# Fitting a Nanobody to a Greasy, Charged Surface

The target, a phage protein from Desulfallaceae (possibly a single domain of it), posed a problem of mixed chemistry. Its largely helical site placed leucines, valines and phenylalanines beside lysines and acidic residues. A binder had to cover the nonpolar surface without burying a charge and leaving it unpaired. The structures and binding effects described here may be plausible, but all were computed and none was measured.

Target sequence: MAVVTLDRERNFQVTGETIERINDKYGSLEIAVQELKKLNIHAFITVVWALLAEDDPDLTFEGVARLLYARPDIMKQVDEAIVQAFSETNIVEE

Starting nanobody: QVQLQESGGGLVQPGGSLRLSCAASGTIFILLYMGWYRQAPGKERELVASIYLFAGTDYAESVEGRFTISRDNVKNTLYLQMNSLKPEDTAMYYCRDYLTNSWGQGTQVTVSS

Backbone model:
């Protein structure tokens, strides 16, 4: 679990809902990661939104976009939290 | 498991250029958050450059303006373009994957007249 302070402390974590949200938008985690590598902002917002599913199930894609726009200074911590959240799961191993 | 293989090191004169490569494999998350480090004899390993997911790139002050980190997601390769090389850049250079905390075995860069 990784924490980033946006409007409040937000917990980034991979859950079943995280995977479901990513699959619904992109078909698979692999496809979403390939879009992240292309610096696709929609993919970035989707992944953050999915990682916040347990933290706030009612937060929308647009809500996440607004939180990120409000804090451009925090982008390194957001990138680190994404990587940390996935590193704490078996998903990164093959 | 992640595997990292550096290449592109060598002997070069001051003012010269080299491009280091780090071939990466083993997970779909490779190249998302990576860095280059270097270690000169008798010194601690130090960060040279990092490339983030969306936050761009960061450089050690000593190399800023001379070195450029980049990645090629088609080739699964991380690069370090080193221009205007100085003798103090002489070191073993390592790539690192932050997600798995994995390191390559390194490639030697020697800057000497």
């Amino acid at each position: 679990m990784a924490v980033v302070t946006l409007d409040r402390e937000r917990n980034f974590q991979v859950t079943g809902e995280t995977i479901e949200r990513i699959n619904d938008k992109y078909g698979s985690l692999e496809i979403a990661v390939q879009e992240l590598k292309k610096l696709n902002i929609h993919a970035f917002i989707t992944v953050v939104w999915a990682l916040l599913a347990e933290d706030d199930p009612d937060l929308t894609f647009e809500g996440v976009a607004r939180l990120l726009y409000a804090r451009p200074d925090i982008m390194k911590q957001v990138d680190e939290a994404i990587v940390q959240a996935f590193s704490e799961t078996n998903i990164v191993e093959e | 498991q992640v595997q990292l293989q550096e290449s592109g090191g060598g002997l070069v004169q001051p003012g010269g250029s080299l491009r280091l490569s780090c071939a990466a494999s083993g997970t779909i998350f490779i190249l998302l958050y990576m860095g280059w480090y270097r270690q000169a004899p008798g010194k601690e390993r130090e960060l040279v450059a990092s490339i983030y997911l969306f936050a761009g790139t960061d450089y050690a002050e000593s190399v800023e303006g001379r070195f450029t980190i980049s990645r090629d997601n088609v080739k699964n390769t991380l690069y370090l373009q080193m221009n205007s090389l100085k003798p103090e850049d002489t070191a073993m250079y390592y790539c690192r994957d932050y997600l798995t905390n994995s390191w390559g075995q390194g490639t030697q860069v020697t800057v000497s007249s």

Residues are numbered sequentially along each chain, not by an antibody scheme, and belong to the nanobody unless assigned to the target.

In the starting model, CDR1, the first binding loop, lay against target Leu29, Val33 and Lys37 and reached target Glu80 and Val83. CDR2 gathered around target Phe44, Lys76 and Asp79, while Leu99 of CDR3 touched target Val83, Ser87 and Val92. Each step altered the baseline, meaning the best design up to that point.

## Step 1: F29S

For F29S, the predicted result was a loss of binding relative to the baseline. Phe29 in CDR1 had packed against target Leu29, Val33, Phe86, Ile91 and Val92, whereas serine only grazed target Lys37. The nanobody shifted, making some new contacts but losing the backbone hydrogen bonds from Ile28 and Ile30 to that lysine. A small polar side chain probably could not replace a ring in such nonpolar surroundings.

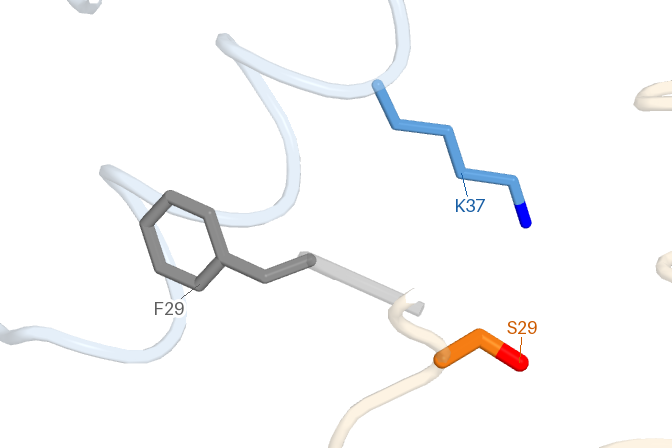
F29S near target Lys37, with the old binder laid onto the new pose; the old side chain is gray, the new one orange and the target blue. Only one of the repeated predictions is pictured each time, with dashes for its possible hydrogen bonds; only those that persist from model to model count as bonds in the text.

## Step 2: Y52L

The Y52L variant was predicted to bind more avidly than the baseline. Tyr52 in CDR2 had rested on target Lys76 and Asp79, and leucine kept the contact with the aspartate. Elsewhere, Tyr33 moved its hydrogen bond from target Glu80 to Asp79, and Thr27 gained packing against target Glu93 and Glu94. The benefit may have come from this resettling more than from leucine itself. Y52L was carried forward.

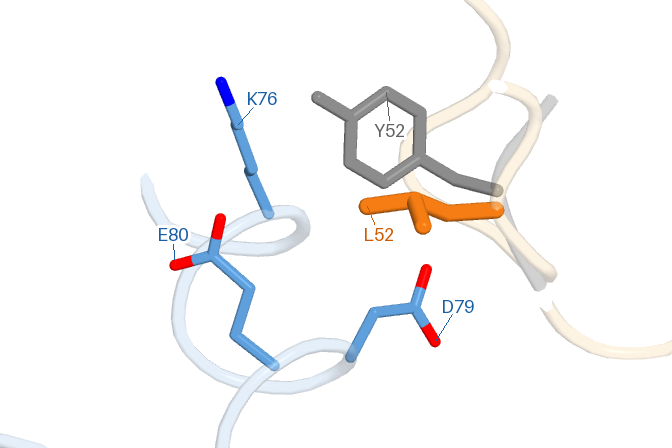
Y52L with target Lys76, Asp79 and Glu80.

## Step 3: L32R

L32R was expected to weaken binding severely. Leu32 in CDR1 had packed against target Lys37, and with arginine no reliable pose emerged. Leucine can lie along the hydrocarbon stem of a lysine, while arginine brings a second positive charge, so repulsion was a plausible cause.

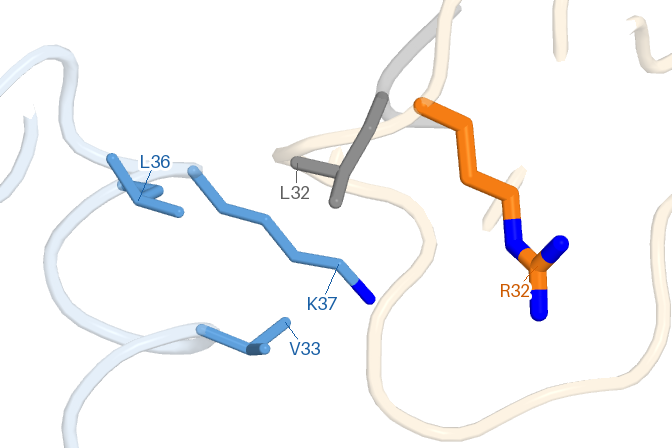
L32R laid onto the earlier design's pose, with target Val33, Leu36 and Lys37.

## Step 4: F29V

When F29V was modelled, binding fell far below the baseline. Phe29 had been bridging target Leu29, Val33 and Val92, and the valine variant could not be placed with confidence. Nonpolar character alone was apparently insufficient, perhaps because valine was too short to span these residues.

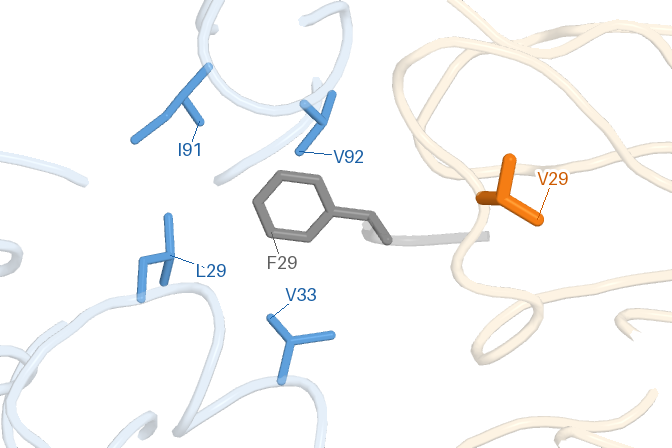
F29V laid onto the earlier design's pose, with target Leu29, Val33, Ile91 and Val92.

## Step 5: F29M+F54L

The F29M+F54L variant was likely to bind far less avidly than the baseline. It removed both the ring at position 29 and that of Phe54 in CDR2, which had covered target Leu39, Asn40, Ile41 and Phe44. Both replacements were nonpolar but lacked a flat aromatic face. No dependable complex resulted, and their effects could not be separated.

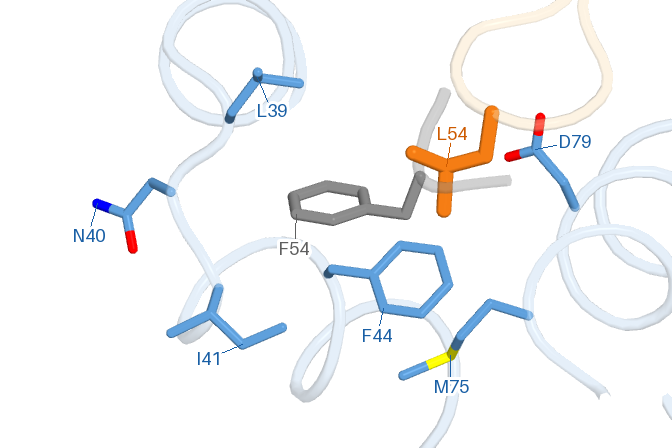
The F54L change with target Leu39, Ile41, Phe44 and Asp79.

## Step 6: I28L

I28L was expected to weaken binding. Leucine kept this CDR1 position's contacts with target Leu29 and Glu30 and added target Val33. However, the backbone hydrogen bonds from positions 28 and 30 to target Lys37 disappeared, as did Thr27's contacts with the target's acidic tail. Moving the side chain's branch point may have disturbed how the loop sat.

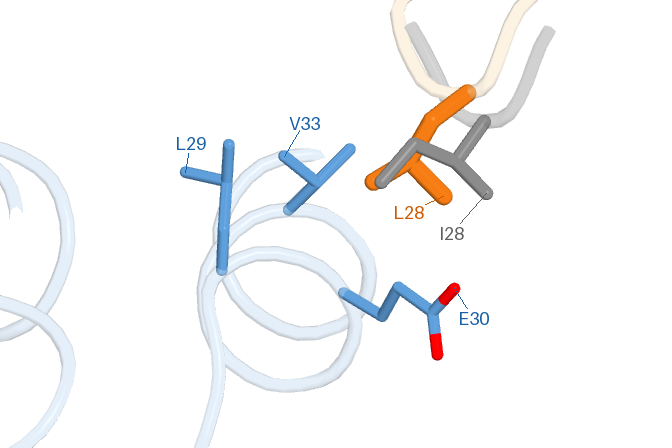
I28L with target Leu29, Glu30 and Val33.

## Step 7: Y33I

For Y33I, the computed result was a large loss of binding. Tyr33 in CDR1 had hydrogen-bonded to target Asp79 while packing on it and on target Ile82 and Val83. Isoleucine touched target Asp79, Glu80 and Val83 but gave up Ile82 and the hydrogen bond. Placing plain hydrocarbon beside two carboxylates probably contributed to the loss.

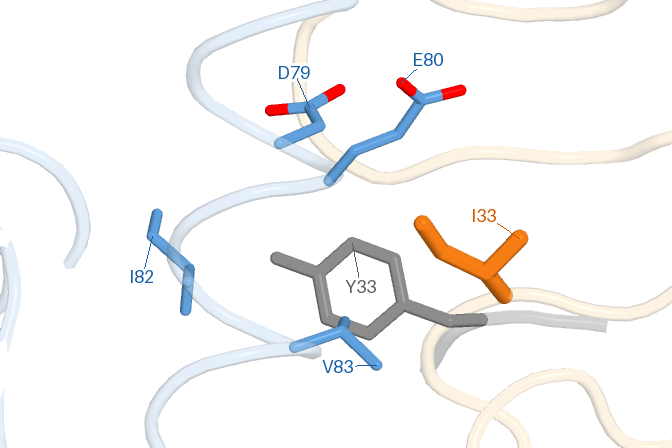
Y33I with target Asp79, Glu80, Ile82 and Val83.

## Step 8: Y33W+F54L

The Y33W+F54L variant was predicted to bind much less avidly than the baseline, and its pose was uncertain. Tryptophan replaced the tyrosine bonded to target Asp79 with a bulkier ring system and a differently placed donor. Leucine again replaced the ring against target Phe44. Either change, or both, could have been responsible.

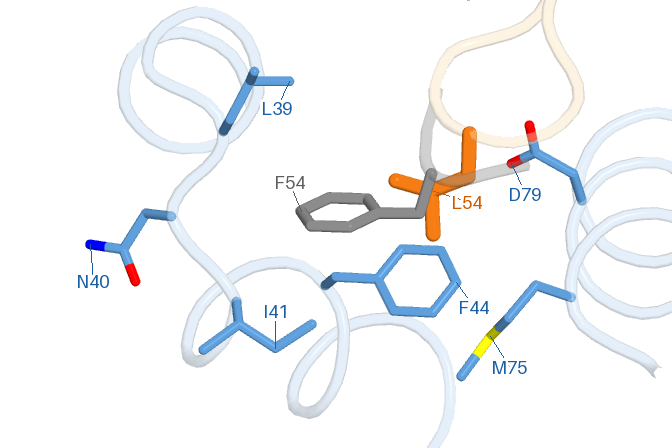
The F54L change with target Leu39, Asn40, Phe44 and Met75.

## Step 9: F29Y

F29Y was expected to weaken binding sharply, and no credible pose was found. Tyrosine added only a hydroxyl to the ring that had packed on target Leu29, Val33 and Val92. That group may have lacked either room or a polar partner. Together with the serine and valine results, this suggested a need for a large, wholly nonpolar side chain.

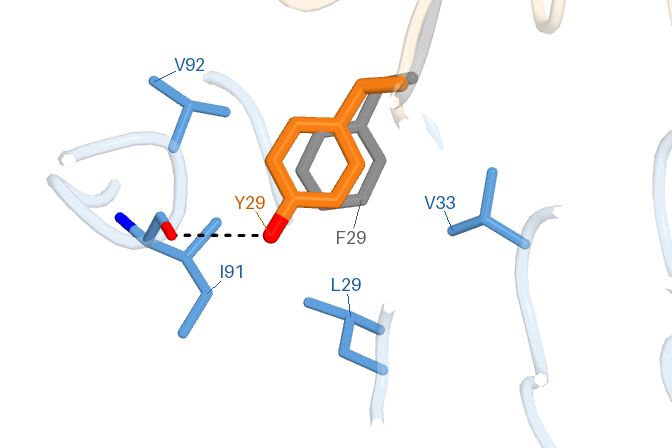
F29Y laid onto the earlier design's pose, with target Leu29, Val33, Ile91 and Val92.

## Step 10: A55V+D58V

Modelling of A55V+D58V gave a large loss of binding and no trustworthy pose. In CDR2, Ala55 had sat against target Met75, Lys76 and Asp79, with its backbone bonded to the aspartate, while Asp58 formed a salt bridge with target Lys76. Valine could have crowded the first position and could not pair with a charge at the second. Their shares of the loss remained unknown.

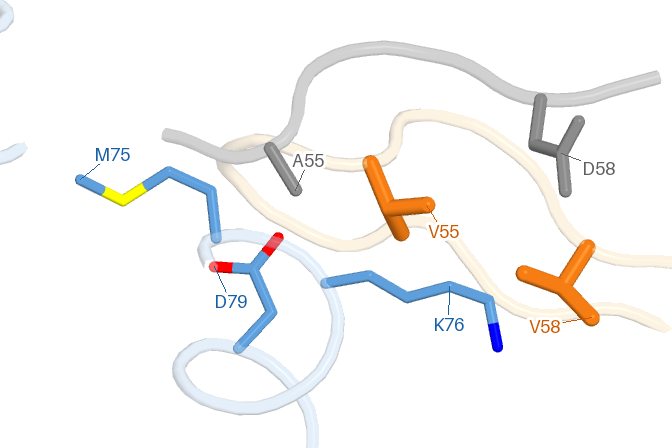
A55V+D58V with target Met75, Lys76 and Asp79.

## Step 11: I30P

The I30P variant was likely to bind far less avidly than the baseline. Proline packed on target Lys37 but lost the backbone hydrogen bond that Ile30 had made to it. Thr27 left the target's tail and Leu99 left target Val92, although Leu32 and Tyr98 gained contacts. These scattered effects suggested that proline's rigid backbone had distorted CDR1.

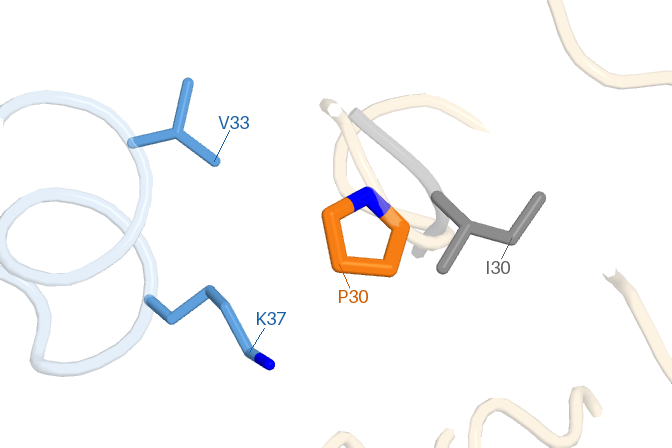
I30P with target Val33 and Lys37.

## Step 12: F54I+L99V

F54I+L99V was expected to improve binding. Ile54 gave up target Leu39, Asn40 and Ile41 and packed on target Phe44, Met75 and Asp79, keeping its backbone bond to the aspartate. In CDR3, Val99 retained target Val83 and Val92 and added Phe86.

Thr27's packing on the target's tail and Ile30's bond to target Lys37 were lost. In exchange, Val2 met target Glu93, and Gln1 and Gly26 paired their backbones with that of target Glu94. The smaller side chains may have allowed a closer fit, although this step could credit neither alone. Both were carried forward.

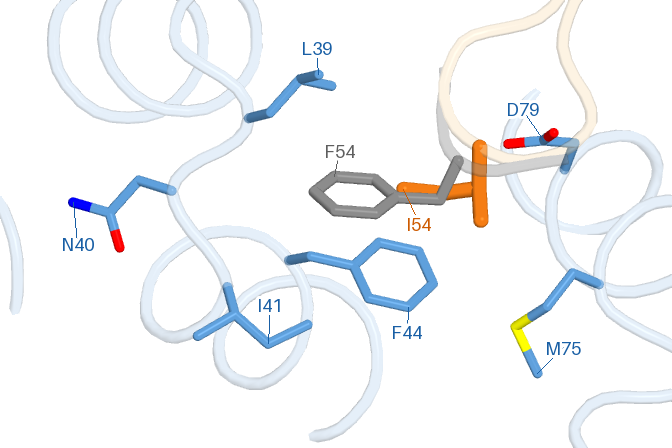
The F54I change with target Leu39, Phe44, Met75 and Asp79.

## Step 13: Y33H+V99S

For Y33H+V99S, the prediction was a large loss relative to the baseline, with no well-defined pose. Histidine shortened the ring that had reached target Asp79, Ile82 and Val83. Serine put a hydroxyl where valine had met target Val83, Phe86 and Val92. Both reduced nonpolar surface, and either might have undermined the fit.

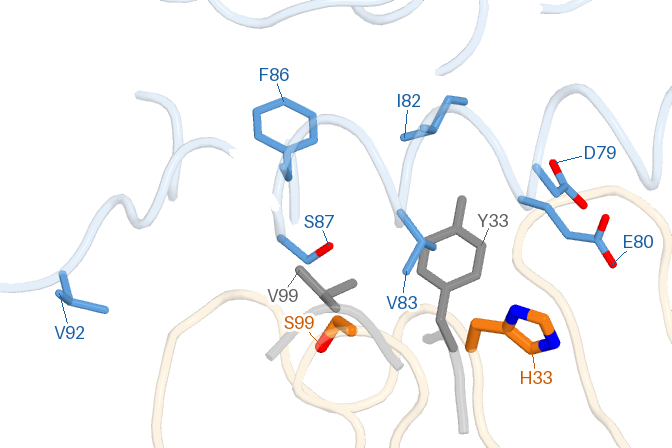
Y33H+V99S with target Asp79, Ile82, Val83, Phe86 and Val92.

## Step 14: Y33N

The Y33N variant was predicted to bind much less avidly than the baseline and could not be positioned reliably. Asparagine can donate a hydrogen bond, but it probably lacked tyrosine's reach to target Asp79 and its broad face for target Ile82 and Val83.

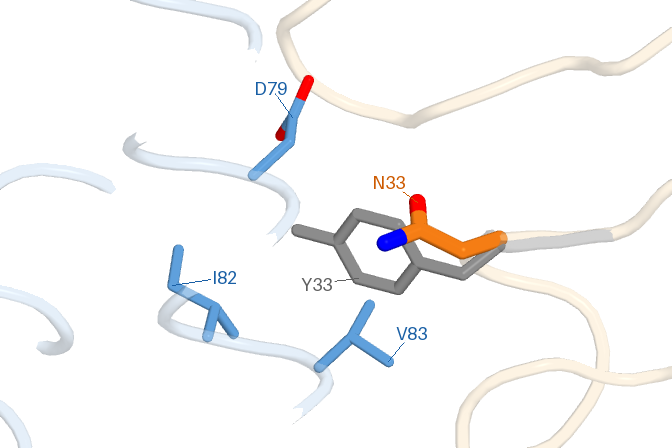
Y33N laid onto the earlier design's pose, with target Asp79, Ile82 and Val83.

## Step 15: T100P

T100P was expected to weaken binding greatly. Thr100 in CDR3 had only brushed target Val92 and Glu93. Proline packed against both, while Leu52 lost a baseline contact with target Lys76. These contacts did not explain so large a loss, though strain in CDR3 was one possibility.

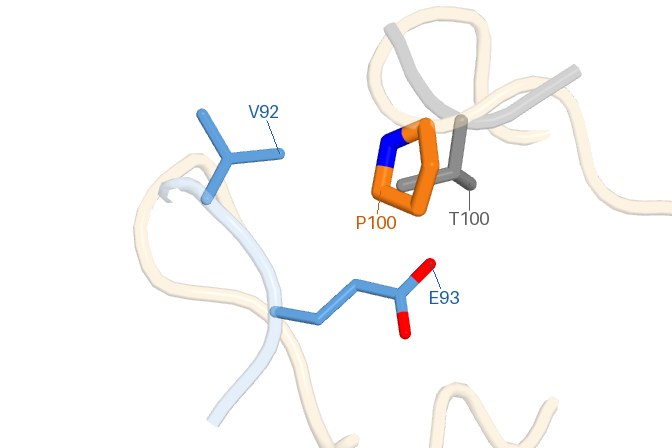
T100P with target Val92 and Glu93.

## Step 16: I30S+L52Y

For I30S+L52Y, the computed result was a gain in binding over the baseline. Ile30 had by now been making little contact with target Lys37, whereas serine hydrogen-bonded to it through both backbone and side chain. The restored Tyr52 packed on target Lys76 and Asp79, as leucine had in this baseline. Serine's hydroxyl offered an attractive explanation, being a natural partner for a lysine, but it was not tested alone. Both changes were carried forward.

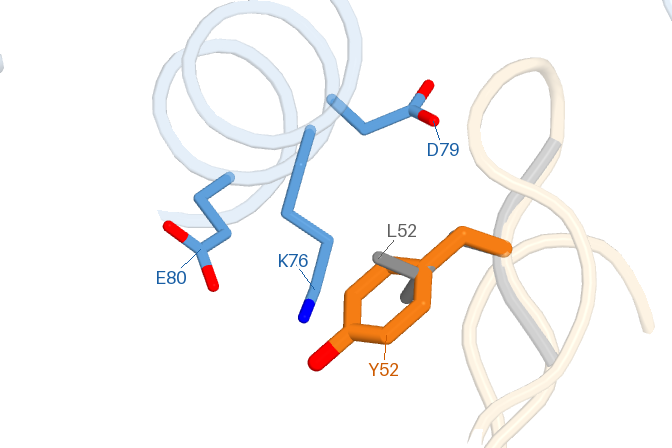
The L52Y change with target Lys76, Asp79 and Glu80.

## Step 17: Y33H

The Y33H variant was likely to bind far less avidly than the baseline. Histidine retained target Val83 but lost Ile82 and all contact with Asp79. CDR2 gained contacts, while Val2 and Gly26 let go of the target's tail. Like the other replacements at position 33, histidine seemed unable to reproduce tyrosine's combination of shape and hydrogen bonding.

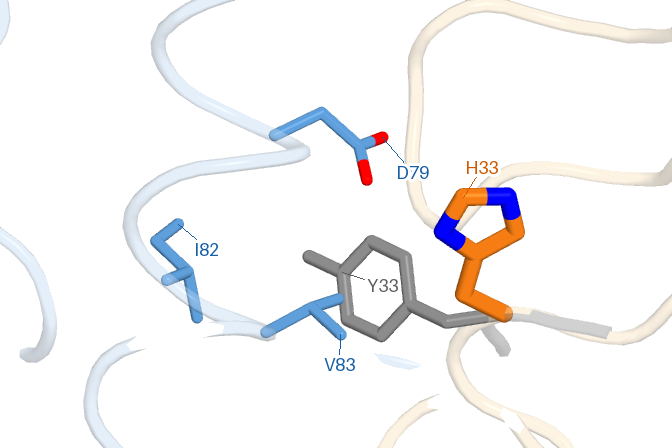
Y33H with target Asp79, Ile82 and Val83.

## Step 18: F29S

In this baseline, F29S was expected to weaken binding severely. Phe29 had packed on target Leu29, Val33, Phe86 and Val92, but serine merely skimmed target Gln34. Val2, Gly26 and Thr27 also lost contacts with the target's tail, suggesting that the ring helped hold that part of the interface together.

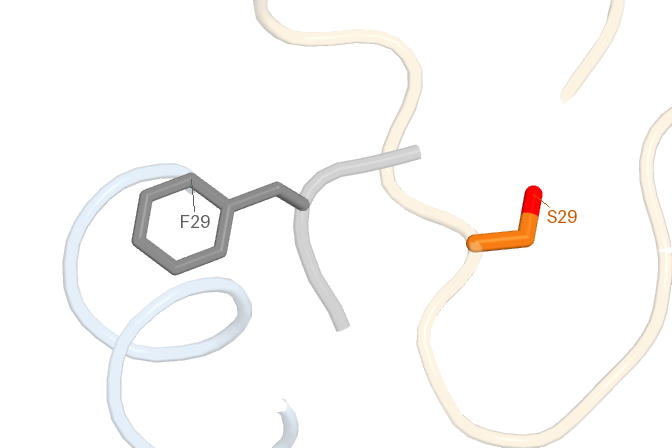
F29S with the old binder laid onto the new pose and no target residue close enough to draw.

## Step 19: V99L

Modelling of V99L showed a large loss of binding relative to the baseline. Valine had touched target Val83, Phe86 and Val92, while the longer leucine kept only Val83. Ile28 gained a bond to target Lys37, but the backbone pairings of Gly26 with target Glu94 and Ile28 with target Val92 were lost. This reversal isolated position 99 and suggested that, in this background, compact valine let the target's tail lie against the nanobody.

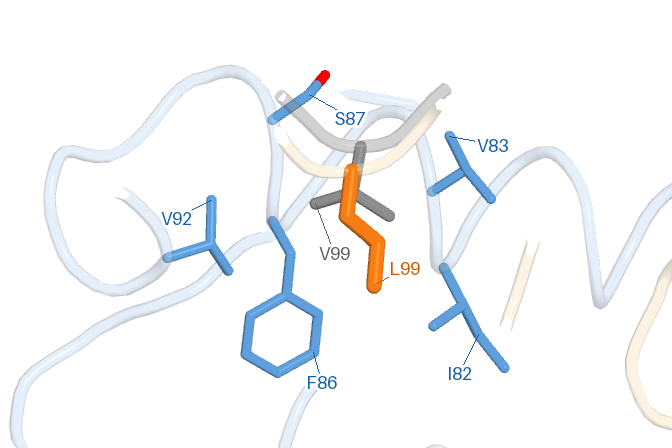
V99L with target Val83, Phe86 and Val92.

## The resulting design

The best design came from step 16 and differed from the start by I30S+F54I+L99V, with position 52 back to tyrosine. Its interface was modelled with confidence, and its predicted binding was far better than that of the starting nanobody.

Final sequence: QVQLQESGGGLVQPGGSLRLSCAASGTIFSLLYMGWYRQAPGKERELVASIYLIAGTDYAESVEGRFTISRDNVKNTLYLQMNSLKPEDTAMYYCRDYVTNSWGQGTQVTVSS

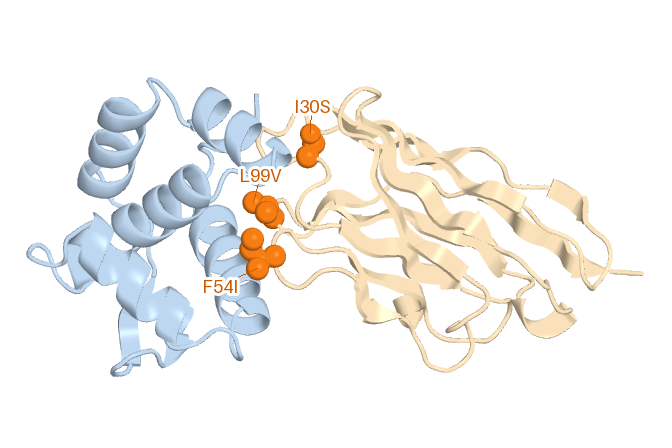
The whole final complex, with the target pale blue, the binder pale orange and the side chains that differ from the start as orange spheres.

## What the predictions favored

The predictions favored two aromatic anchors with different jobs. Phe29 supplied a wholly nonpolar ring for target Leu29, Val33, Phe86 and Val92. Tyr33 packed on target Ile82 and Val83 while offering a hydroxyl to target Asp79. Around them, the models preferred isoleucine to leucine at 28 and compact valine at 99, in a design whose CDR1 backbone paired with the target's tail.

Target Lys37 was served by nonpolar Leu32 and hydrogen-bonding Ser30. In CDR2, Ile54 covered target Phe44 and Met75, small Ala55 bonded to target Asp79 through its backbone, and acidic Asp58 paired with target Lys76. Evidence for positions 30, 54, 55 and 58 came largely from paired changes and was less certain. Position 52 accepted leucine or tyrosine.

The predictions argued against replacing either aromatic anchor, placing a positive charge at 32 beside target Lys37, lengthening the side chain at 99, or introducing proline at 30 or 100.